Notes on a minibinder against a Pseudomonas tail fiber assembly protein, design by design

The target is a tail fiber assembly protein from Pseudomonas, possibly just one domain of it. The binder is an 89-residue helical minibinder. No experiment has checked any of this: the structures and the outcomes alike are computed.

Target sequence: MTNHKHTPGPWEVLNETEVFTGLGADSGDGVKALPSDGWMIADCGDCVTFTEIGPAELSRDLRRANAKLIAAAPALLAGLTEAAAQLRKYETLHRAKGTADSLAKAEVNAELAARFEKTIATATA

Starting binder sequence: MSEEEFEKLLKEFEAELEELEGDVEEAEAEVEAGGDSIELFFELRKIRKELQKLNRKVVNEIKDPEIRAEFMERIDKLIDQIEELIEML

Co-folded model of the target and the binder:
């Protein structure tokens, strides 16, 4: 079991613009929410800035879209991690075959895996 | 949950929602009367947040899907109203 540095998923959107864990979730630090509650991860409604004409907030559509993207983060990370592992598996198989064609394919898989791994490392540092 | 406990829960949610409906009505009147737009912007955002908190309780605690949907629809309409009012400022 790997311990990660963020609150475990899945995360979900409530009220269109708020991102929460599921009910009763562990923070990731051993602190559990009550069975009737979850942890708030992000409030995309908390988005006020000041402009030349006064305070403003992101449009409703943008707040909704941001919440959906943020809520998807654990699933996206898991999917990217699986994809990188699969690419490394194919790289290994191609290198074992050792033909010129297979080695070229290994390099393609290795390059893509490395890009995904860099993104994963950024999200999990 | 007993019928008595469920009825008490519904009365509490109804009372809280009625208070927030009144808050929206008062804020709308102030917008219409040309009140301070900065003060109203933050007041409307505060009411919207309280409606979102209430909606979360409704979603998590009302088990009857028809009653739950009725509360959620009323809350959604108030939030739509607030979004419109904020755009007018």
């Amino acid at each position: 079991m790997t311990n990660h540095k963020h609150t475990p998923g899945p995360w979900e959107v409530l009220n269109e613009t708020e991102v929460f864990t599921g009910l009763g979730a562990d923070s990731g630090d051993g602190v559990k929410a009550l069975p009737s509650d979850g942890w708030m991860i992000a409030d995309c409604g908390d988005c006020v800035t000041f402009t030349e004409i006064g305070p403003a907030e992101l449009s409703r559509d943008l707040r909704r879209a941001n919440a959906k993207l943020i809520a998807a983060a654990p699933a996206l990370l898991a999917g990217l991690t699986e994809a990188a592992a699969q690419l490394r598996k194919y790289e290994t198989l191609h290198r074992a075959k050792g033909t010129a064609d297979s080695l070229a394919k290994a390099e393609v898989n290795a390059e893509l895996a490395a890009r995904f791994e860099k993104t994963i490392a950024t999200a999990t540092a | 949950m007993s019928e008595e406990e469920f009825e008490k829960l519904l009365k509490e949610f109804e009372a809280e929602l009625e208070e927030l409906e009144g808050d929206v009505e008062e804020a709308e009147a102030e917008v219409e009367a040309g009140g301070d737009s900065i003060e109203l912007f933050f007041e409307l955002r505060k009411i919207r947040k309280e409606l979102q908190k209430l909606n979360r309780k409704v979603v998590n605690e009302i088990k009857d899907p028809e009653i739950r949907a009725e509360f959620m629809e009323r809350i959604d309409k108030l939030i739509d109203q607030i979004e419109e009012l904020i755009e007018m400022l």

In the starting model, most of the contact came from the binder's helix 2. F41 and F42 packed on the target's V48 and P55, with F41 also touching A56 and E57, and I38 sat on P55 as well. Next to them was a charged stretch: R45 and R48 paired with the target's E57, and K49 with its E18 and D43. Further along, Q52 met N15, T17 and E18, N55 hydrogen-bonded to N15, R56 packed on L14 and F20, and N60 reached the backbone of S36. Helix 3 added D80, paired with the target's R60, and E83, paired with R63. Below, "the parent" is the best design so far, and each design is one or two swaps on it.

1. The first design carried Q52H and R56Q, both on helix 2. It was scored against the parent, and its predicted binding was judged better, so both swaps were carried forward. H52 kept its backbone hydrogen bond to the target's N15 and its packing on N15 and E18, while its side-chain hydrogen bond moved from T17 to E18. Q56 still packed on L14 and F20 and gained a hydrogen bond to D37. A plausible reason is the extra polar contact, but the swaps came together, so neither can take the credit alone.

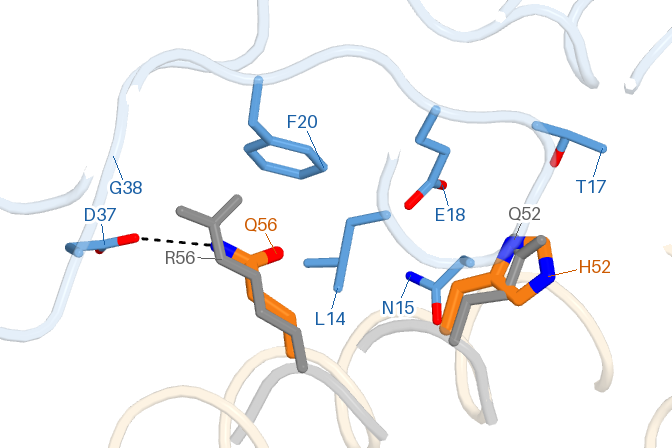
Close-up of Q52H and R56Q with the target's L14, N15, E18, F20 and D37 among the residues drawn; the old side chains are gray, the new ones orange and the target's residues blue. In every panel, a dashed line is a polar contact in that particular model; the discussion ignores those that don't recur across predictions.

2. Next came R48K on helix 2 with E83D on helix 3. This one is likely to bind the target far less avidly than the parent, going by the model, and the parent stayed. R48 had paired with the target's E57 while sitting near the like-charged R63; E83 had paired with R63 and packed on R60. The model could not place the new side chains with any confidence. Both swaps kept the charge, so charge alone doesn't explain the loss.

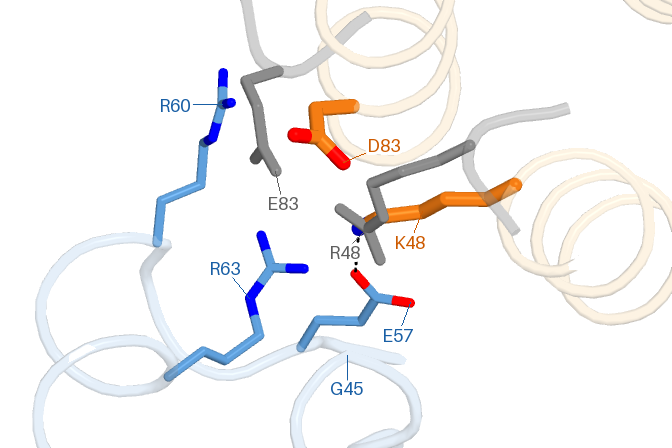
Close-up of R48K and E83D near the target's E57, R60 and R63.

3. This design paired F42L on helix 2 with I79L on helix 3. Its predicted interaction with the target was far weaker than the parent's, and neither swap was kept. F42 had packed on the target's V48 and P55, whereas I79 only grazed R60. The model settled on no reliable placement for the variant. Leucine is still greasy but has no aromatic ring, which may matter at 42, though I79L can't be cleared of blame.

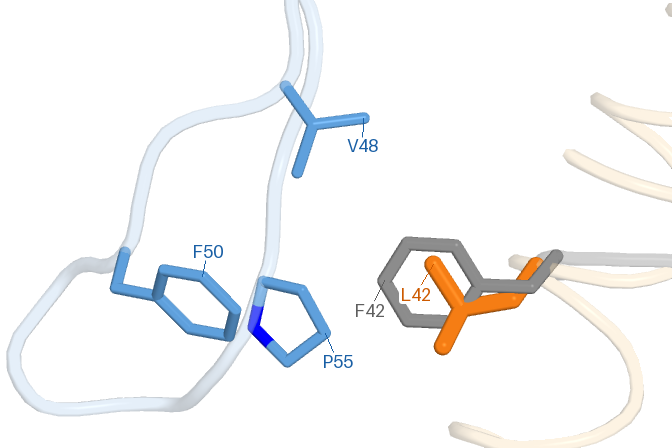
Close-up of F42L beside the target's V48, F50 and P55.

4. R48E and E61Q, both on helix 2, were tried together. Scored against the parent, the variant was judged far worse in predicted binding, and the parent stood. R48 had been the partner of the target's E57; E61 had made only marginal contact with S36. No trustworthy pose came back. Glutamate at 48 would put a negative charge where a positive one had faced E57, a likely reason for trouble, although E61Q was changed too.

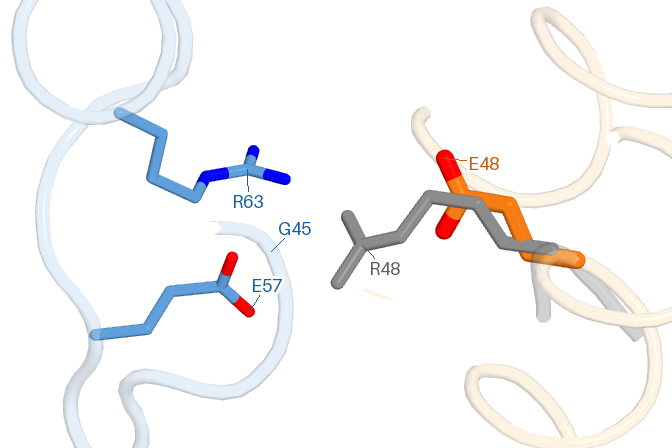
Close-up of R48E with the target's G45, E57 and R63.

5. Here H52K was combined with E61S. The model expects this binder to hold the target far less avidly than the parent, so H52 and E61 stayed. This time there were contacts to read. K52 still packed on the target's N15 and E18 and hydrogen-bonded to T17, but it lost the backbone hydrogen bond to N15 and the one to E18, and it sat near the like-charged R63. S61 had no lasting contact. Elsewhere, K49 exchanged its E18 salt bridge for one with D46, Q56 lost D37, and N60 no longer packed on L23. Repulsion between K52 and R63 may have contributed.

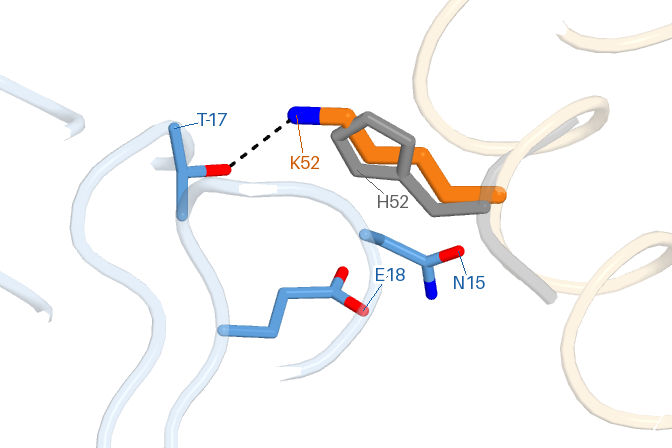
Close-up of H52K with the target's N15, T17 and E18.

6. F42G on helix 2 went in with D80N on helix 3. Carrying them, the binder was predicted to interact far more weakly than the parent, and both were dropped. F42 had covered the target's V48 and P55, and D80 had formed a salt bridge with R60. The modelled pose was too uncertain to interpret. Glycine has no side chain to pack with, and asparagine has no charge to offer R60; either could have hurt.

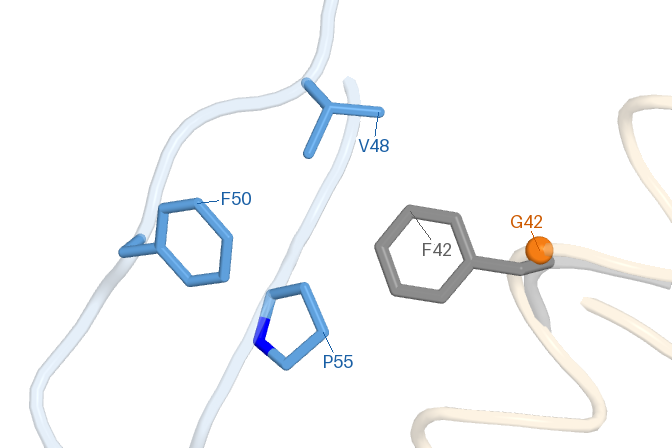
Close-up of F42G at the target's V48, F50 and P55.

7. This design had V59M on helix 2 and E83P on helix 3. Its predicted binding was judged far worse than the parent's, which was retained. V59 had packed on the target's L14, and E83 had reached R60 and R63. The variant gave no dependable pose. Proline cannot supply the negative charge that had paired with R63, a probable cost, but V59M may share it.

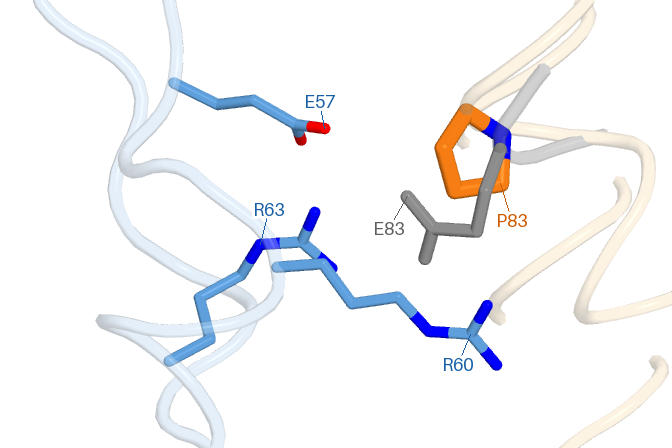
Close-up of E83P, with the variant laid onto the earlier design's pose, near the target's E57, R60 and R63.

8. R48W and H52T were swapped in along helix 2. The variant is likely, by the model's estimate, to bind far less avidly than the parent, so R48 and H52 remained. R48 had paired with the target's E57, and H52 had held N15 and E18. Neither new side chain was placed confidently. Tryptophan is large but uncharged, so it cannot replace the salt bridge to E57; what threonine did can't be separated out.

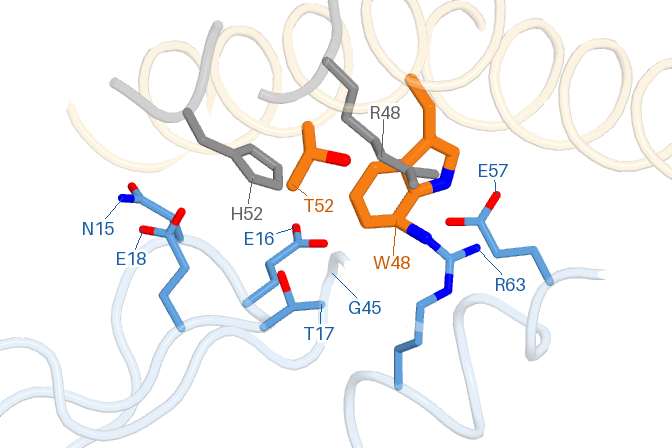
Close-up of R48W and H52T with the target's N15, E18, E57 and R63 among the residues drawn.

9. F42M on helix 2 was joined by E83I on helix 3. The predicted interaction was far weaker than the parent's, and the swaps went no further. The parent's F42 lay on the target's V48 and P55, and its E83 paired with R63. Again the model was unsure where the variant sat. Isoleucine has no charge for R63, and methionine has no ring for the V48 and P55 patch, so both are suspects.

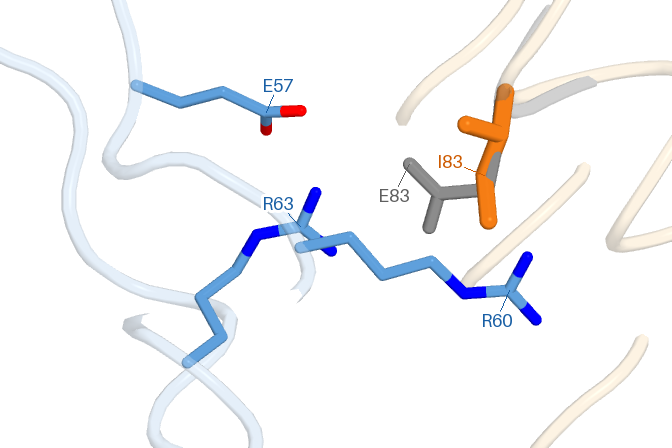
Close-up of E83I, with the variant laid onto the earlier design's pose, near the target's E57, R60 and R63.

10. K49Y and H52R, neighbors on the same face of helix 2, were tested together. Against the parent, predicted binding was judged far worse, and the parent carried on. K49 had bridged to the target's E18 and D43, while H52 had contacted N15 and E18. The new arrangement could not be modelled reliably. Tyrosine is neutral, so it would give up K49's charge pairing, which may be part of the loss.

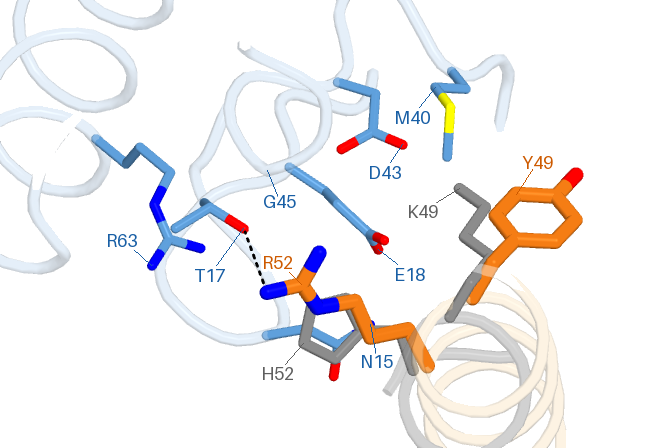
Close-up of K49Y and H52R with the target's N15, E18, D43 and R63 among the residues drawn.

11. H52E on helix 2 came with K77E on helix 3. This variant is predicted to bind less avidly than the parent, a plain loss rather than a large one, and it was not adopted. E52 gave up H52's contacts with the target's N15 and E18 and packed on E16 instead, a like charge. Position 77 had no steady contact before or after. Q56 picked up N15, and D76 gained a salt bridge with R60, but F42 lost P55, K49 lost D43 and N55 lost N15. Repulsion between E52 and E16 is a reasonable inference for some of the drop.

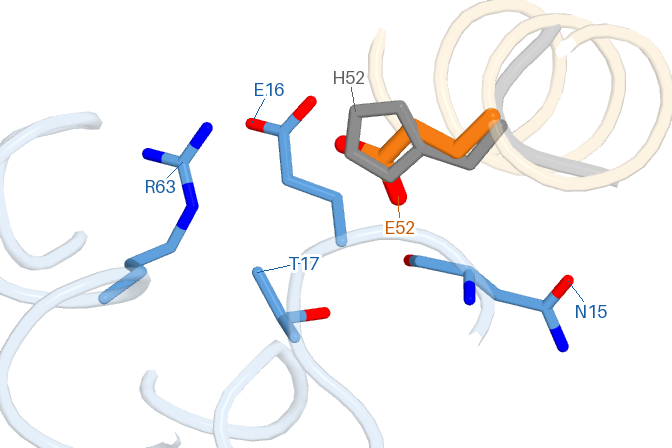
Close-up of H52E, with the old binder laid onto the new pose, near the target's N15, E16, T17 and R63.

12. F41M and K49H followed, both on helix 2. The model gave this binder a far weaker interaction with the target than the parent had, and F41 and K49 were kept. F41 had the broadest greasy contact, touching the target's V48, P55, A56 and E57, and K49 had its salt bridges to E18 and D43. No confident placement emerged. Histidine is usually mostly neutral, so weaker pairing with those acids is one possibility; losing the ring at 41 is another.

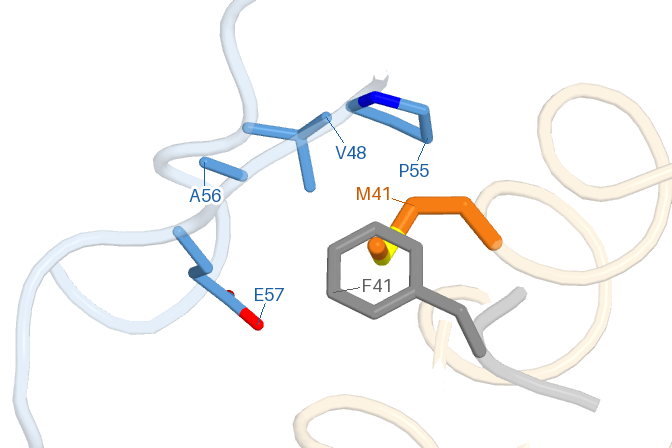
Close-up of F41M with the target's V48, P55, A56 and E57.

13. R48V on helix 2 was set alongside E83K on helix 3. Predicted binding was judged far worse than the parent's, and neither swap survived. In the parent, R48 paired with the target's E57 and E83 with R63. The variant's pose was not reliable enough to read. Valine cannot pair with E57, and lysine would bring a positive charge toward R60 and R63, so the likely problem is lost or reversed charge pairing.

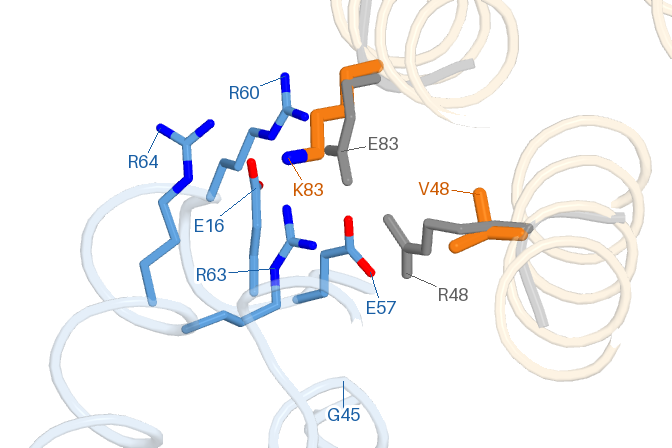
Close-up of R48V and E83K, with the variant laid onto the earlier design's pose, near the target's E57, R60 and R63.

14. Q56Y on helix 2 was paired with I79V on helix 3. This design is likely to bind the target far more avidly than the parent, according to the model, and it became the new parent with both swaps. Y56 kept the packing on the target's L14 and F20 and the hydrogen bond to D37, and added one to the backbone of G38. V79, like I79, merely brushed R60, and N60 lost its hydrogen bond to the S36 backbone. Tyrosine offers both an aromatic ring and a polar group, which suits this mixed spot; I79V was not tested apart from it.

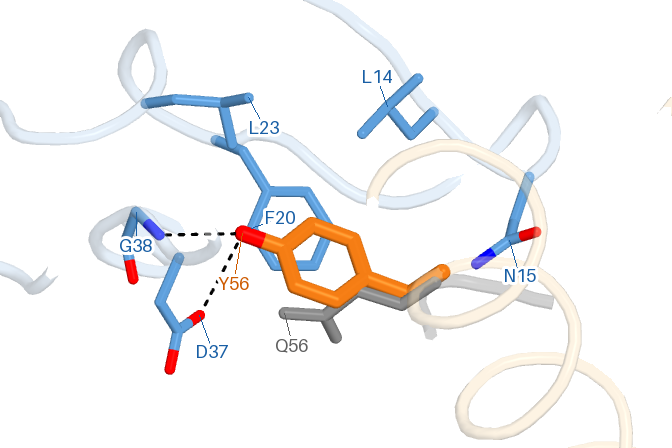
Close-up of Q56Y with the target's L14, F20, D37 and G38 among the residues drawn.

15. With Y56 and V79 now in place, R48H and H52R were tried on helix 2. The predicted interaction was far weaker than the new parent's, so both were discarded. R48 had still been paired with the target's E57, and H52 had still held N15 and E18. The model offered no pose worth reading closely. Histidine is a less dependable positive charge than arginine, which may have weakened the pairing with E57, but H52R muddies the verdict.

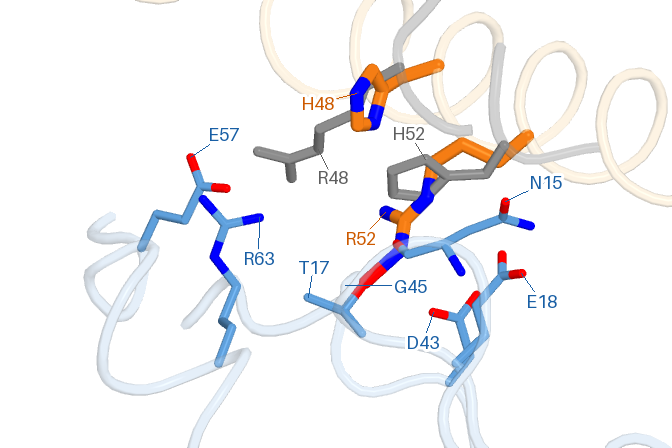
Close-up of R48H and H52R with the target's N15, E18, E57 and R63 among the residues drawn.

16. F41R and R45W changed two helix 2 positions at the center of the contact. Predicted binding was judged far worse than the parent's, and the parent stood. R41 only just touched the target's P55, where F41 had also covered V48, A56 and E57. W45 packed on V48, P55 and E57 and hydrogen-bonded to E57, but the salt bridge to E57 and the hydrogen bond to the G45 backbone were gone. F42 also came off V48. A charged side chain in place of a greasy ring probably suits this patch poorly.

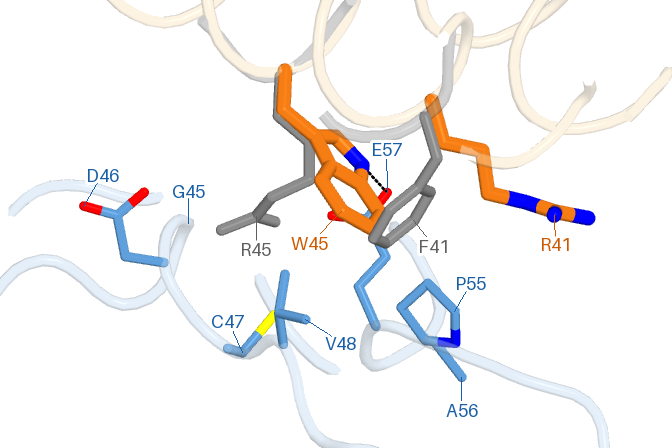
Close-up of F41R and R45W with the target's G45, V48, P55 and E57 among the residues drawn.

The overall best was therefore the design from paragraph 14, which differs from the start by Q52H, R56Y and I79V. It is predicted to bind far better than the starting design, with a confidently modelled interface.

Final binder sequence: MSEEEFEKLLKEFEAELEELEGDVEEAEAEVEAGGDSIELFFELRKIRKELHKLNYKVVNEIKDPEIRAEFMERIDKLVDQIEELIEML

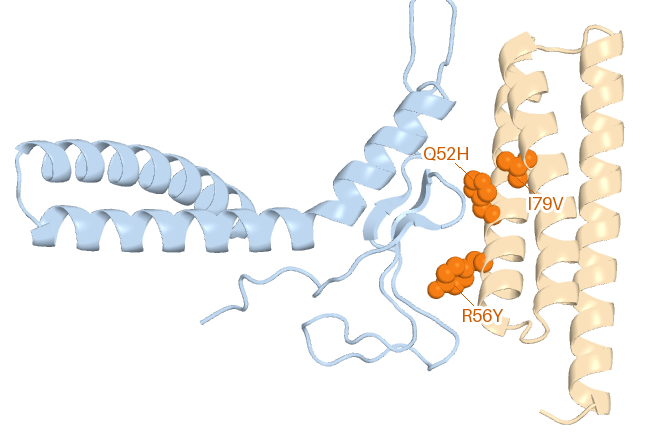
The whole final complex, with the target in pale blue, the binder in pale orange, and the side chains that differ from the start as orange spheres.

What this target wants from a binder, as far as the predictions go, is one helix that combines a greasy patch with well-placed charge. They favor phenylalanine at 41 and 42 against the target's V48 and P55; leucine, methionine and glycine at 42, and methionine and arginine at 41, all came in designs that lost badly. They favor arginine at 45 and 48 facing E57, and lysine at 49 facing E18 and D43. Even lysine at 48 appeared in a losing design, so positive charge may not be enough there. At 52, histidine near N15 and E18 looks best, while lysine, arginine, threonine and glutamate all turned up in weaker designs. At 56, tyrosine is favored, packing on L14 and F20 while bonding to D37 and G38. On helix 3, keeping D80 and E83 opposite R60 and R63 seems wise.

The things to avoid are losing the rings at 41 and 42, and losing or reversing the charges that face E57, E18, D43 and R63. Most of these swaps were tested in pairs, so the evidence for any single position is suggestive, not settled.